A binder for this site on a Helicobacter M67 family metallopeptidase has to satisfy a chemically mixed surface. Helices, strands and loops present nonpolar side chains next to charged ones and next to exposed backbone. Covering the nonpolar groups is generally favorable, but any polar group buried along with them needs a partner to replace the water it loses.

Target sequence: MCLKLSTQHYQALLEHATKDSKLECCGYLLGYSQQNQNILNSIYPMRNAHSFPQTHFAFVPQEQLQVFHHCKSQNLQIIGIYHSHPSSPPIPSKEDLRFAYFEELSFLIISLQYGINLASYRISHNHTREERIEILGNSLR

Starting nanobody sequence: QVQLVESGGGLVQVGGSLRLSCVVSGSISGIGVLGWYRQAPGKRREMVADILSSGREIYAGSVKGRFTISRDNAKKTSYLQMNNVKPEDTGVYYCRLNFSRPYWGQGTQVTVSS

Residues are numbered sequentially along each chain, with no antibody numbering scheme. Nothing was assayed, and all structures and effects on binding were computational predictions.

At the start, the nanobody's CDR2 lay against the target helix running through Gln11, Glu15 and Thr18. CDR3 reached the target's Tyr10, Ile116 and Ile135, CDR1 touched Thr7, Ile116 and Leu140, and the framework met Tyr114 and Gly115. Each variant was made from the incumbent, the best design up to that point. Mutations always refer to the binder.

In S27V/S53W/R56Y, the CDR1 residue Ser27 had only grazed the target's Leu140. In CDR2, Ser53 had hydrogen-bonded to Gln11, while Arg56 had formed a salt bridge with Glu15 and both bonded to and rested on Thr18. Set against the incumbent, the variant was predicted to bind far more weakly. No reliable pose emerged. Placing bulky aromatics where polar partners had met the helix was a plausible cause, although no mutation was tested alone.

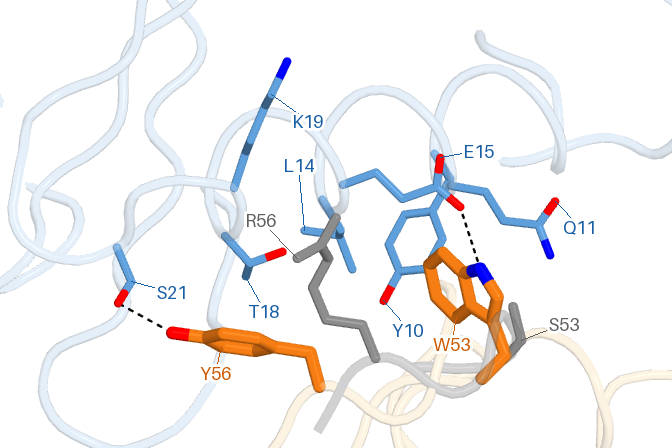
S53W and R56Y near the target's Gln11, Glu15 and Thr18, with old side chains in gray, new ones in orange and target residues in blue. Dashes in these pictures mark polar contacts in a single prediction; the text counts only contacts that most of the models share.

L52V shortened a CDR2 side chain that had lain against the target's Leu14 and Glu15. Predicted binding was on par with the incumbent, which stayed. Valine kept the Leu14 contact but no longer reached Glu15, suggesting that the nonpolar contact was the more useful of the two.

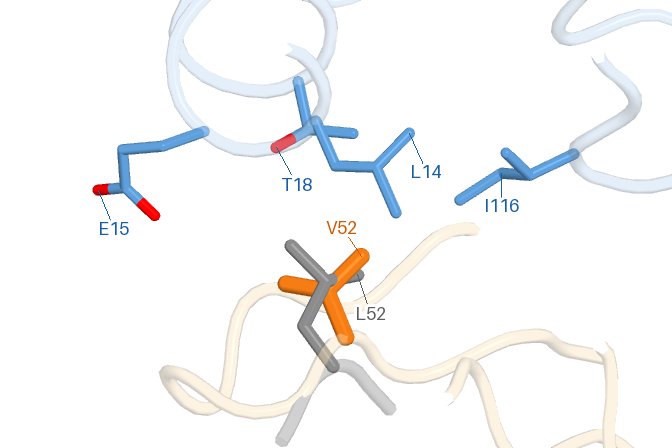
L52V beside the target's Leu14 and Glu15.

I31G/N98L changed Ile31 in CDR1, which had touched the target's Thr7 and Leu140, and Asn98 in CDR3, which had hydrogen-bonded to the Ile116 backbone and, through its own backbone, to Tyr10. The result was a large gain in predicted affinity, and the variant became the incumbent. Gly31 only brushed Thr7, Tyr10 and Gln11. Leu98 kept the Tyr10 bond and exchanged the other for packing against Ile116, which the binder's Ile58 now also touched, while Ser100 gained a bond to the Ile135 backbone. Better burial of Ile116 or relief of crowding in CDR1 may have contributed, but the two mutations could not be separated.

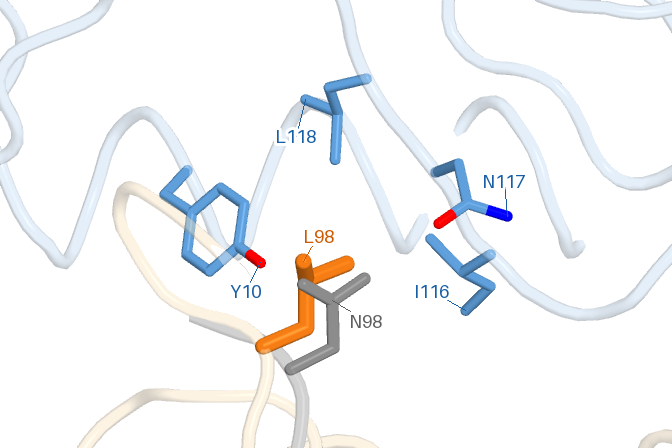
N98L among the target's Tyr10, Ile116, Asn117 and Leu118.

G30S added a side chain at a CDR1 position with no persistent target contact. Its modelled binding proved superior to the incumbent's, and it was carried forward. Ser30 made no lasting contact either, but the binder's Val33 now packed against the target's Tyr10. Serine is less flexible than glycine and may have steadied the loop.

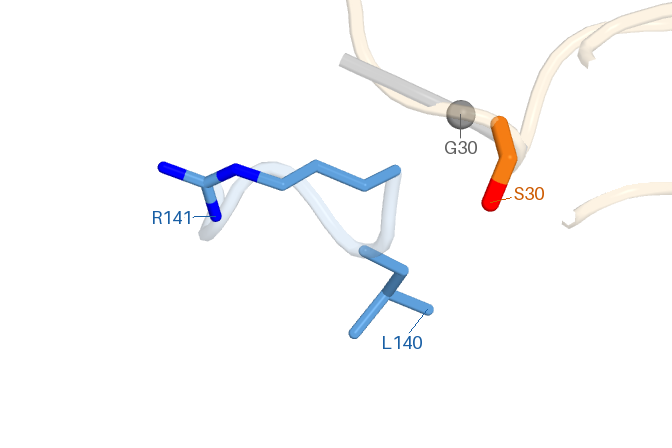
G30S with the target's Leu140 and Arg141.

L34M altered another CDR1 residue that had no regular contact with the target. The variant was expected to bind about as tightly as the incumbent and was not kept. Methionine likewise stayed off the interface. The contact between the binder's Val33 and the target's Tyr10 disappeared at no evident cost, so that contact was a doubtful explanation for the previous gain.

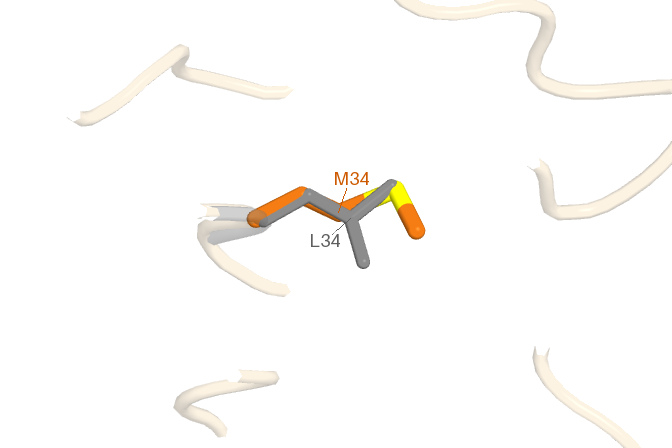
L34M, with no target residue near enough to be drawn.

G32S replaced a CDR1 glycine that had lightly touched the target's Tyr10. Predicted affinity fell sharply, and the incumbent remained. Ser32 had no stable contact, the binder's Val33 left Tyr10, and Ser100 lost its bond to the Ile135 backbone. New framework contacts with Tyr114 and Gly115 did not compensate. The loop may have needed a backbone shape, or a close approach to the target, that only glycine readily allowed.

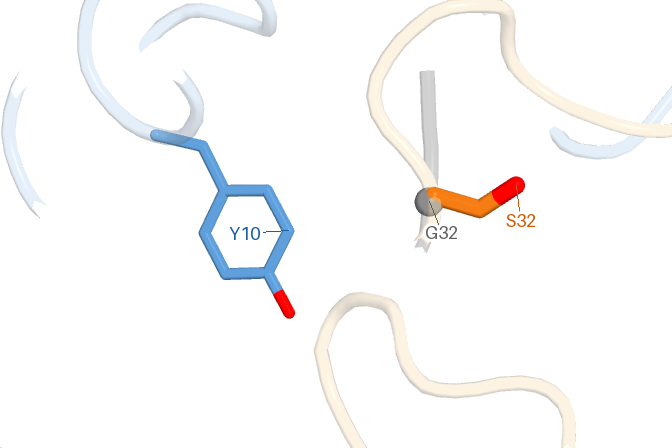
G32S next to the target's Tyr10.

S100N lengthened the CDR3 residue that had hydrogen-bonded to the backbone of the target's Ile135. Compared with the incumbent, its computed binding was inferior, and it was dropped. Asn100 merely skimmed Ile133, Ile135 and Leu140. Although asparagine can also form hydrogen bonds, the short serine hydroxyl apparently fitted the distance to this strand better.

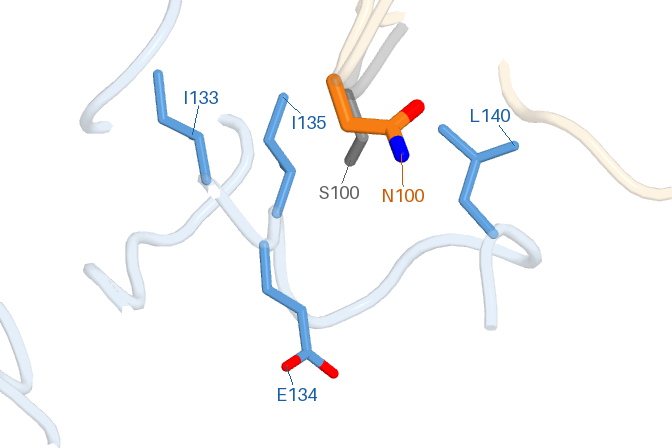
S100N beside the target's Ile133, Ile135 and Leu140.

L34M/E57S/I58L revisited Leu34 and changed two CDR2 residues. Neither Leu34 nor Glu57 had engaged the target consistently, whereas Ile58 had packed against Thr18 and Ile116. The variant was predicted to bind more tightly and became the incumbent. Met34 and Ser57 stayed off the interface, and Leu58 kept both partners. Elsewhere, the binder's Ser29 gained packing and a backbone-to-backbone hydrogen bond with the target's Asn138, and Met47 reached Tyr114. Since L34M alone had been neutral, the CDR2 pair was the likelier source, perhaps through a small adjustment in how the binder sat.

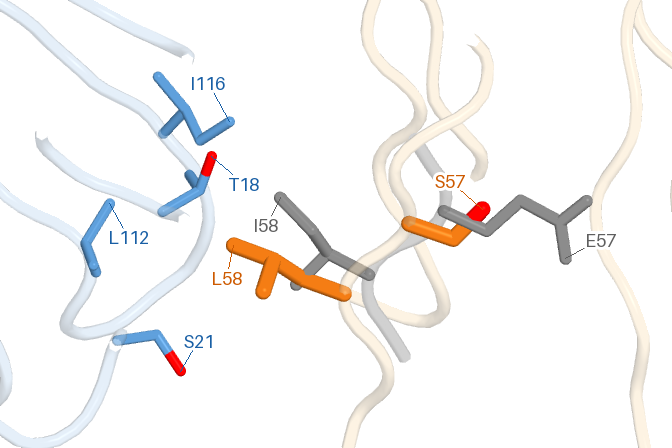
I58L and E57S near the target's Thr18, Ser21 and Ile116.

G31A/D50P/L98F touched all three CDRs. Gly31 had grazed the target's Thr7, Tyr10 and Gln11, Asp50 had packed against Ile116 and bonded to its backbone, and Leu98 had met Ile116 and Tyr10. A large loss of predicted affinity left the incumbent in place. Ala31 packed on Gln11, and Pro50 lay against Gly115 and Ile116 without the hydrogen bond. Phe98 kept its Tyr10 bond but shifted from Ile116 to Asn117 and Leu118, while the binder's Leu58 lost both Thr18 and Ile116. Disruption around Ile116 was a likely cause, though no single mutation could be blamed.

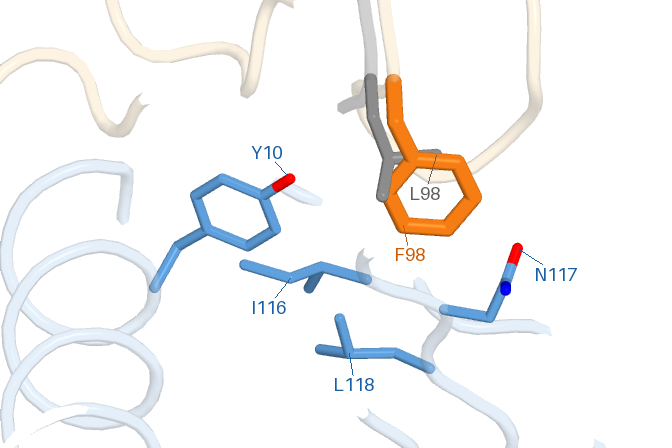
L98F among the target's Tyr10, Ile116, Asn117 and Leu118.

S54K put a positive charge where a CDR2 serine had hydrogen-bonded to the target's Glu15. Its modelled binding was indistinguishable from that of the incumbent, which was retained. Lys54 made only glancing contact and formed no salt bridge. The serine's bond thus seemed dispensable, and an opposite charge near Glu15 was not enough to help.

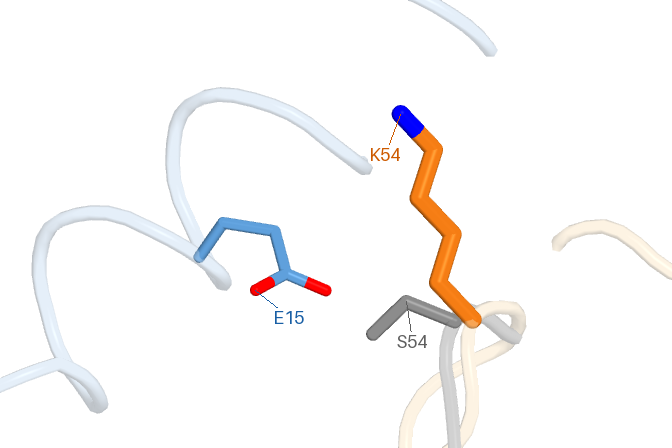
S54K near the target's Glu15.

In G32K/D50S/F99Y, Gly32 had brushed the target's Tyr10, Asp50 had held Ile116, and Phe99 in CDR3 had packed against Tyr10, Ile135 and Asn138. The variant was predicted to bind much more loosely and was discarded. Lys32 lay against Thr7 and Tyr10, while Ser50 lost Ile116 and scarcely reached Gly115. Tyr99 bonded to Asn138 and, through its backbone, to Tyr10, but traded packing on Tyr10 and Ile135 for Leu140. The result was consistent with a need for glycine at position 32, although the other changes could also have contributed.

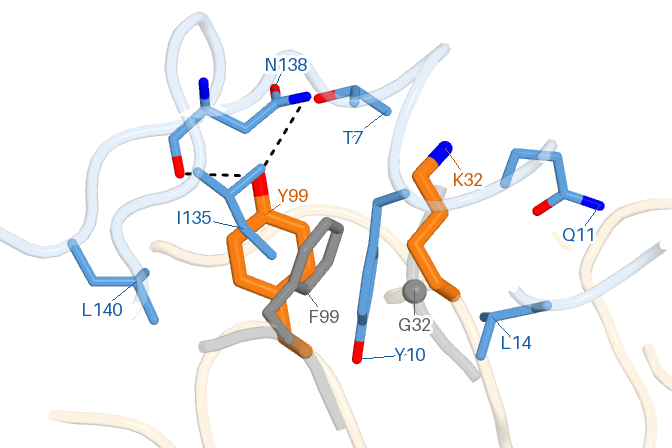
F99Y and G32K near the target's Thr7, Tyr10, Ile135 and Asn138.

D50Y/F99I again changed Asp50, a partner of the target's Ile116, and Phe99, which had spanned Tyr10, Ile135 and Asn138. Predicted affinity dropped far below that of the incumbent, which stayed. Tyr50 packed against Thr18, Gly115 and Ile116 but lacked the backbone bond, and the binder's Leu58 lost both its partners. Ile99 made a backbone bond to Tyr10 but packed only on Ile135. Either mutation might have been responsible.

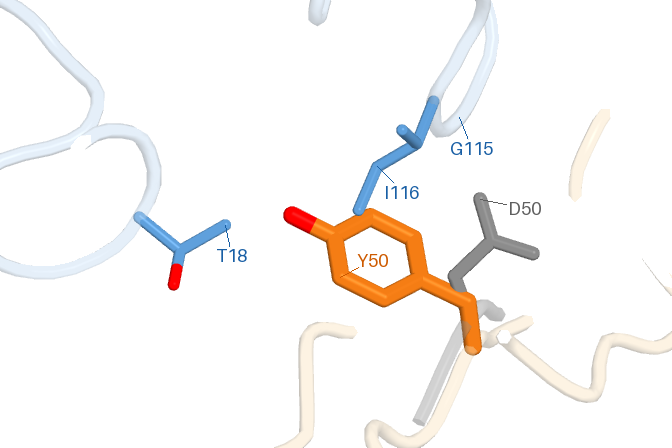
D50Y among the target's Thr18, Gly115 and Ile116.

D50Y alone isolated the replacement of the aspartate that had bonded to the target's Ile116 backbone. Its computed binding was far inferior to the incumbent's, and it too was set aside. The ring again covered Thr18, Gly115 and Ile116, while the binder's Leu58 lost Ile116 and Ser29 lost Asn138. This mutation was therefore sufficient for a large loss, leaving the effect of F99I unknown. Proline, serine and tyrosine had all forfeited the same hydrogen bond, which suggested that aspartate's pairing with the backbone mattered more than added contact area.

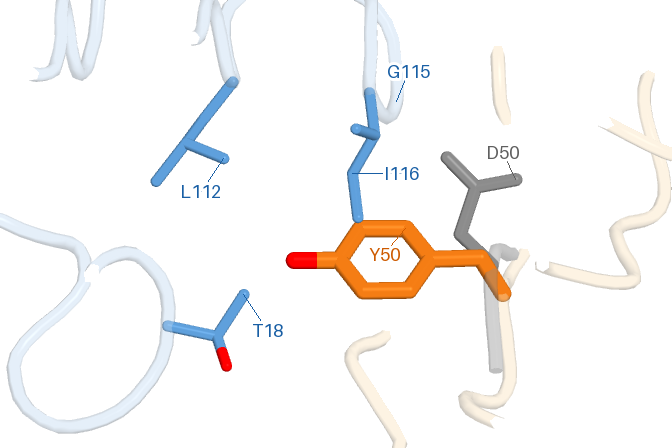
D50Y with the target's Thr18, Leu112, Gly115 and Ile116.

V33K/R56M/L98T replaced Val33 and Leu98, which had both packed against the target's Ile116, and Arg56, which had engaged Glu15 and Thr18. The variant was expected to bind far less tightly than the incumbent and was not adopted. It gave no dependable pose from which to read contacts. Introducing polar groups beside Ile116 and removing the salt bridge were both plausible causes.

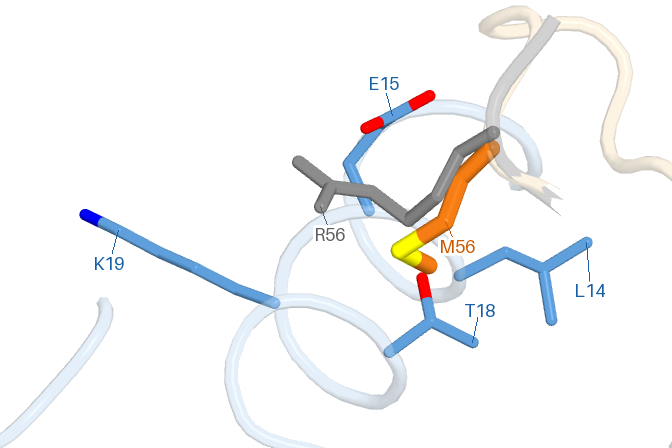
R56M, with the variant laid onto the earlier design's pose, near the target's Leu14, Glu15, Thr18 and Lys19.

S29Y enlarged the CDR1 serine that had packed against the target's Asn138 and shared a backbone hydrogen bond with it. Predicted affinity was about unchanged, and the incumbent stood. Tyr29 made no sustained contact, and the binder's Ser100 lost a bond to the Ile133 backbone. These peripheral interactions apparently contributed little.

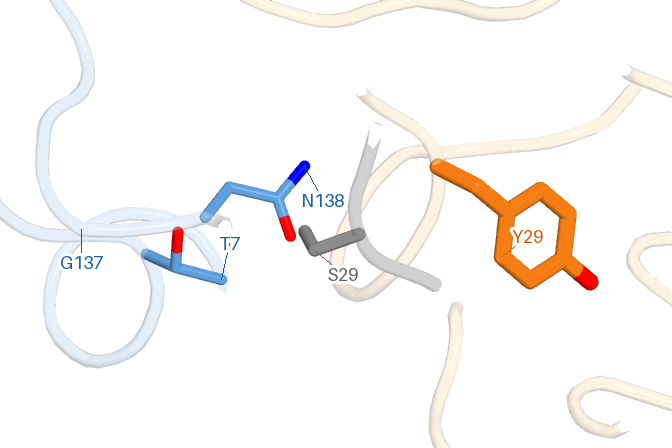
S29Y near the target's Thr7, Gly137 and Asn138.

The best design overall was therefore G30S/I31G/L34M/E57S/I58L/N98L. It had a confidently modelled interface and was predicted to bind far better than the starting nanobody.

Final sequence: QVQLVESGGGLVQVGGSLRLSCVVSGSISSGGVMGWYRQAPGKRREMVADILSSGRSLYAGSVKGRFTISRDNAKKTSYLQMNNVKPEDTGVYYCRLLFSRPYWGQGTQVTVSS

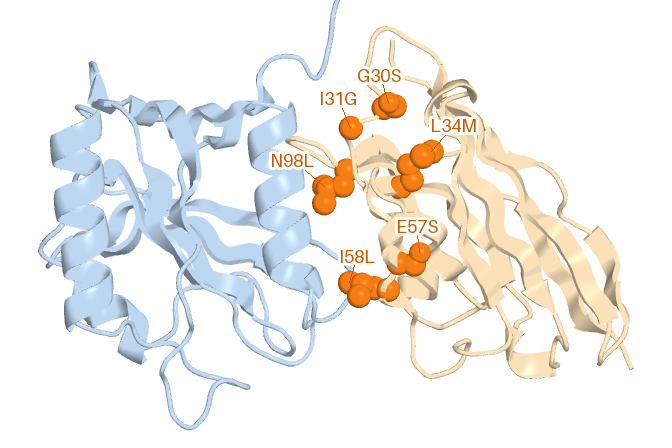
The final complex, with the target in pale blue, the binder in pale orange and side chains that differ from the start as orange spheres.

The predictions favored a binder that surrounded the target's Ile116 with aliphatic side chains at positions 33, 58 and 98, while Asp50 and Arg96 satisfied its backbone. Along the helix, the best design used a nonpolar residue at 52 against Leu14, Ser53 against Gln11, and Arg56 against Glu15 and Thr18. Both variants lacking Arg56 lost a reliable pose, though each carried other mutations. In CDR3, Phe99 bridged the target's Tyr10 and Ile135, and the short Ser100 was preferred to asparagine for reaching the strand backbone. CDR1 fared best with small residues: serine at 30 and glycine at 31 and 32.

Binder positions 29, 34, 52 and 54 tolerated the substitutions tried. The changes that the predictions most clearly argued against were adding a side chain at position 32 and giving up the Asp50 hydrogen bond, even in return for more packing.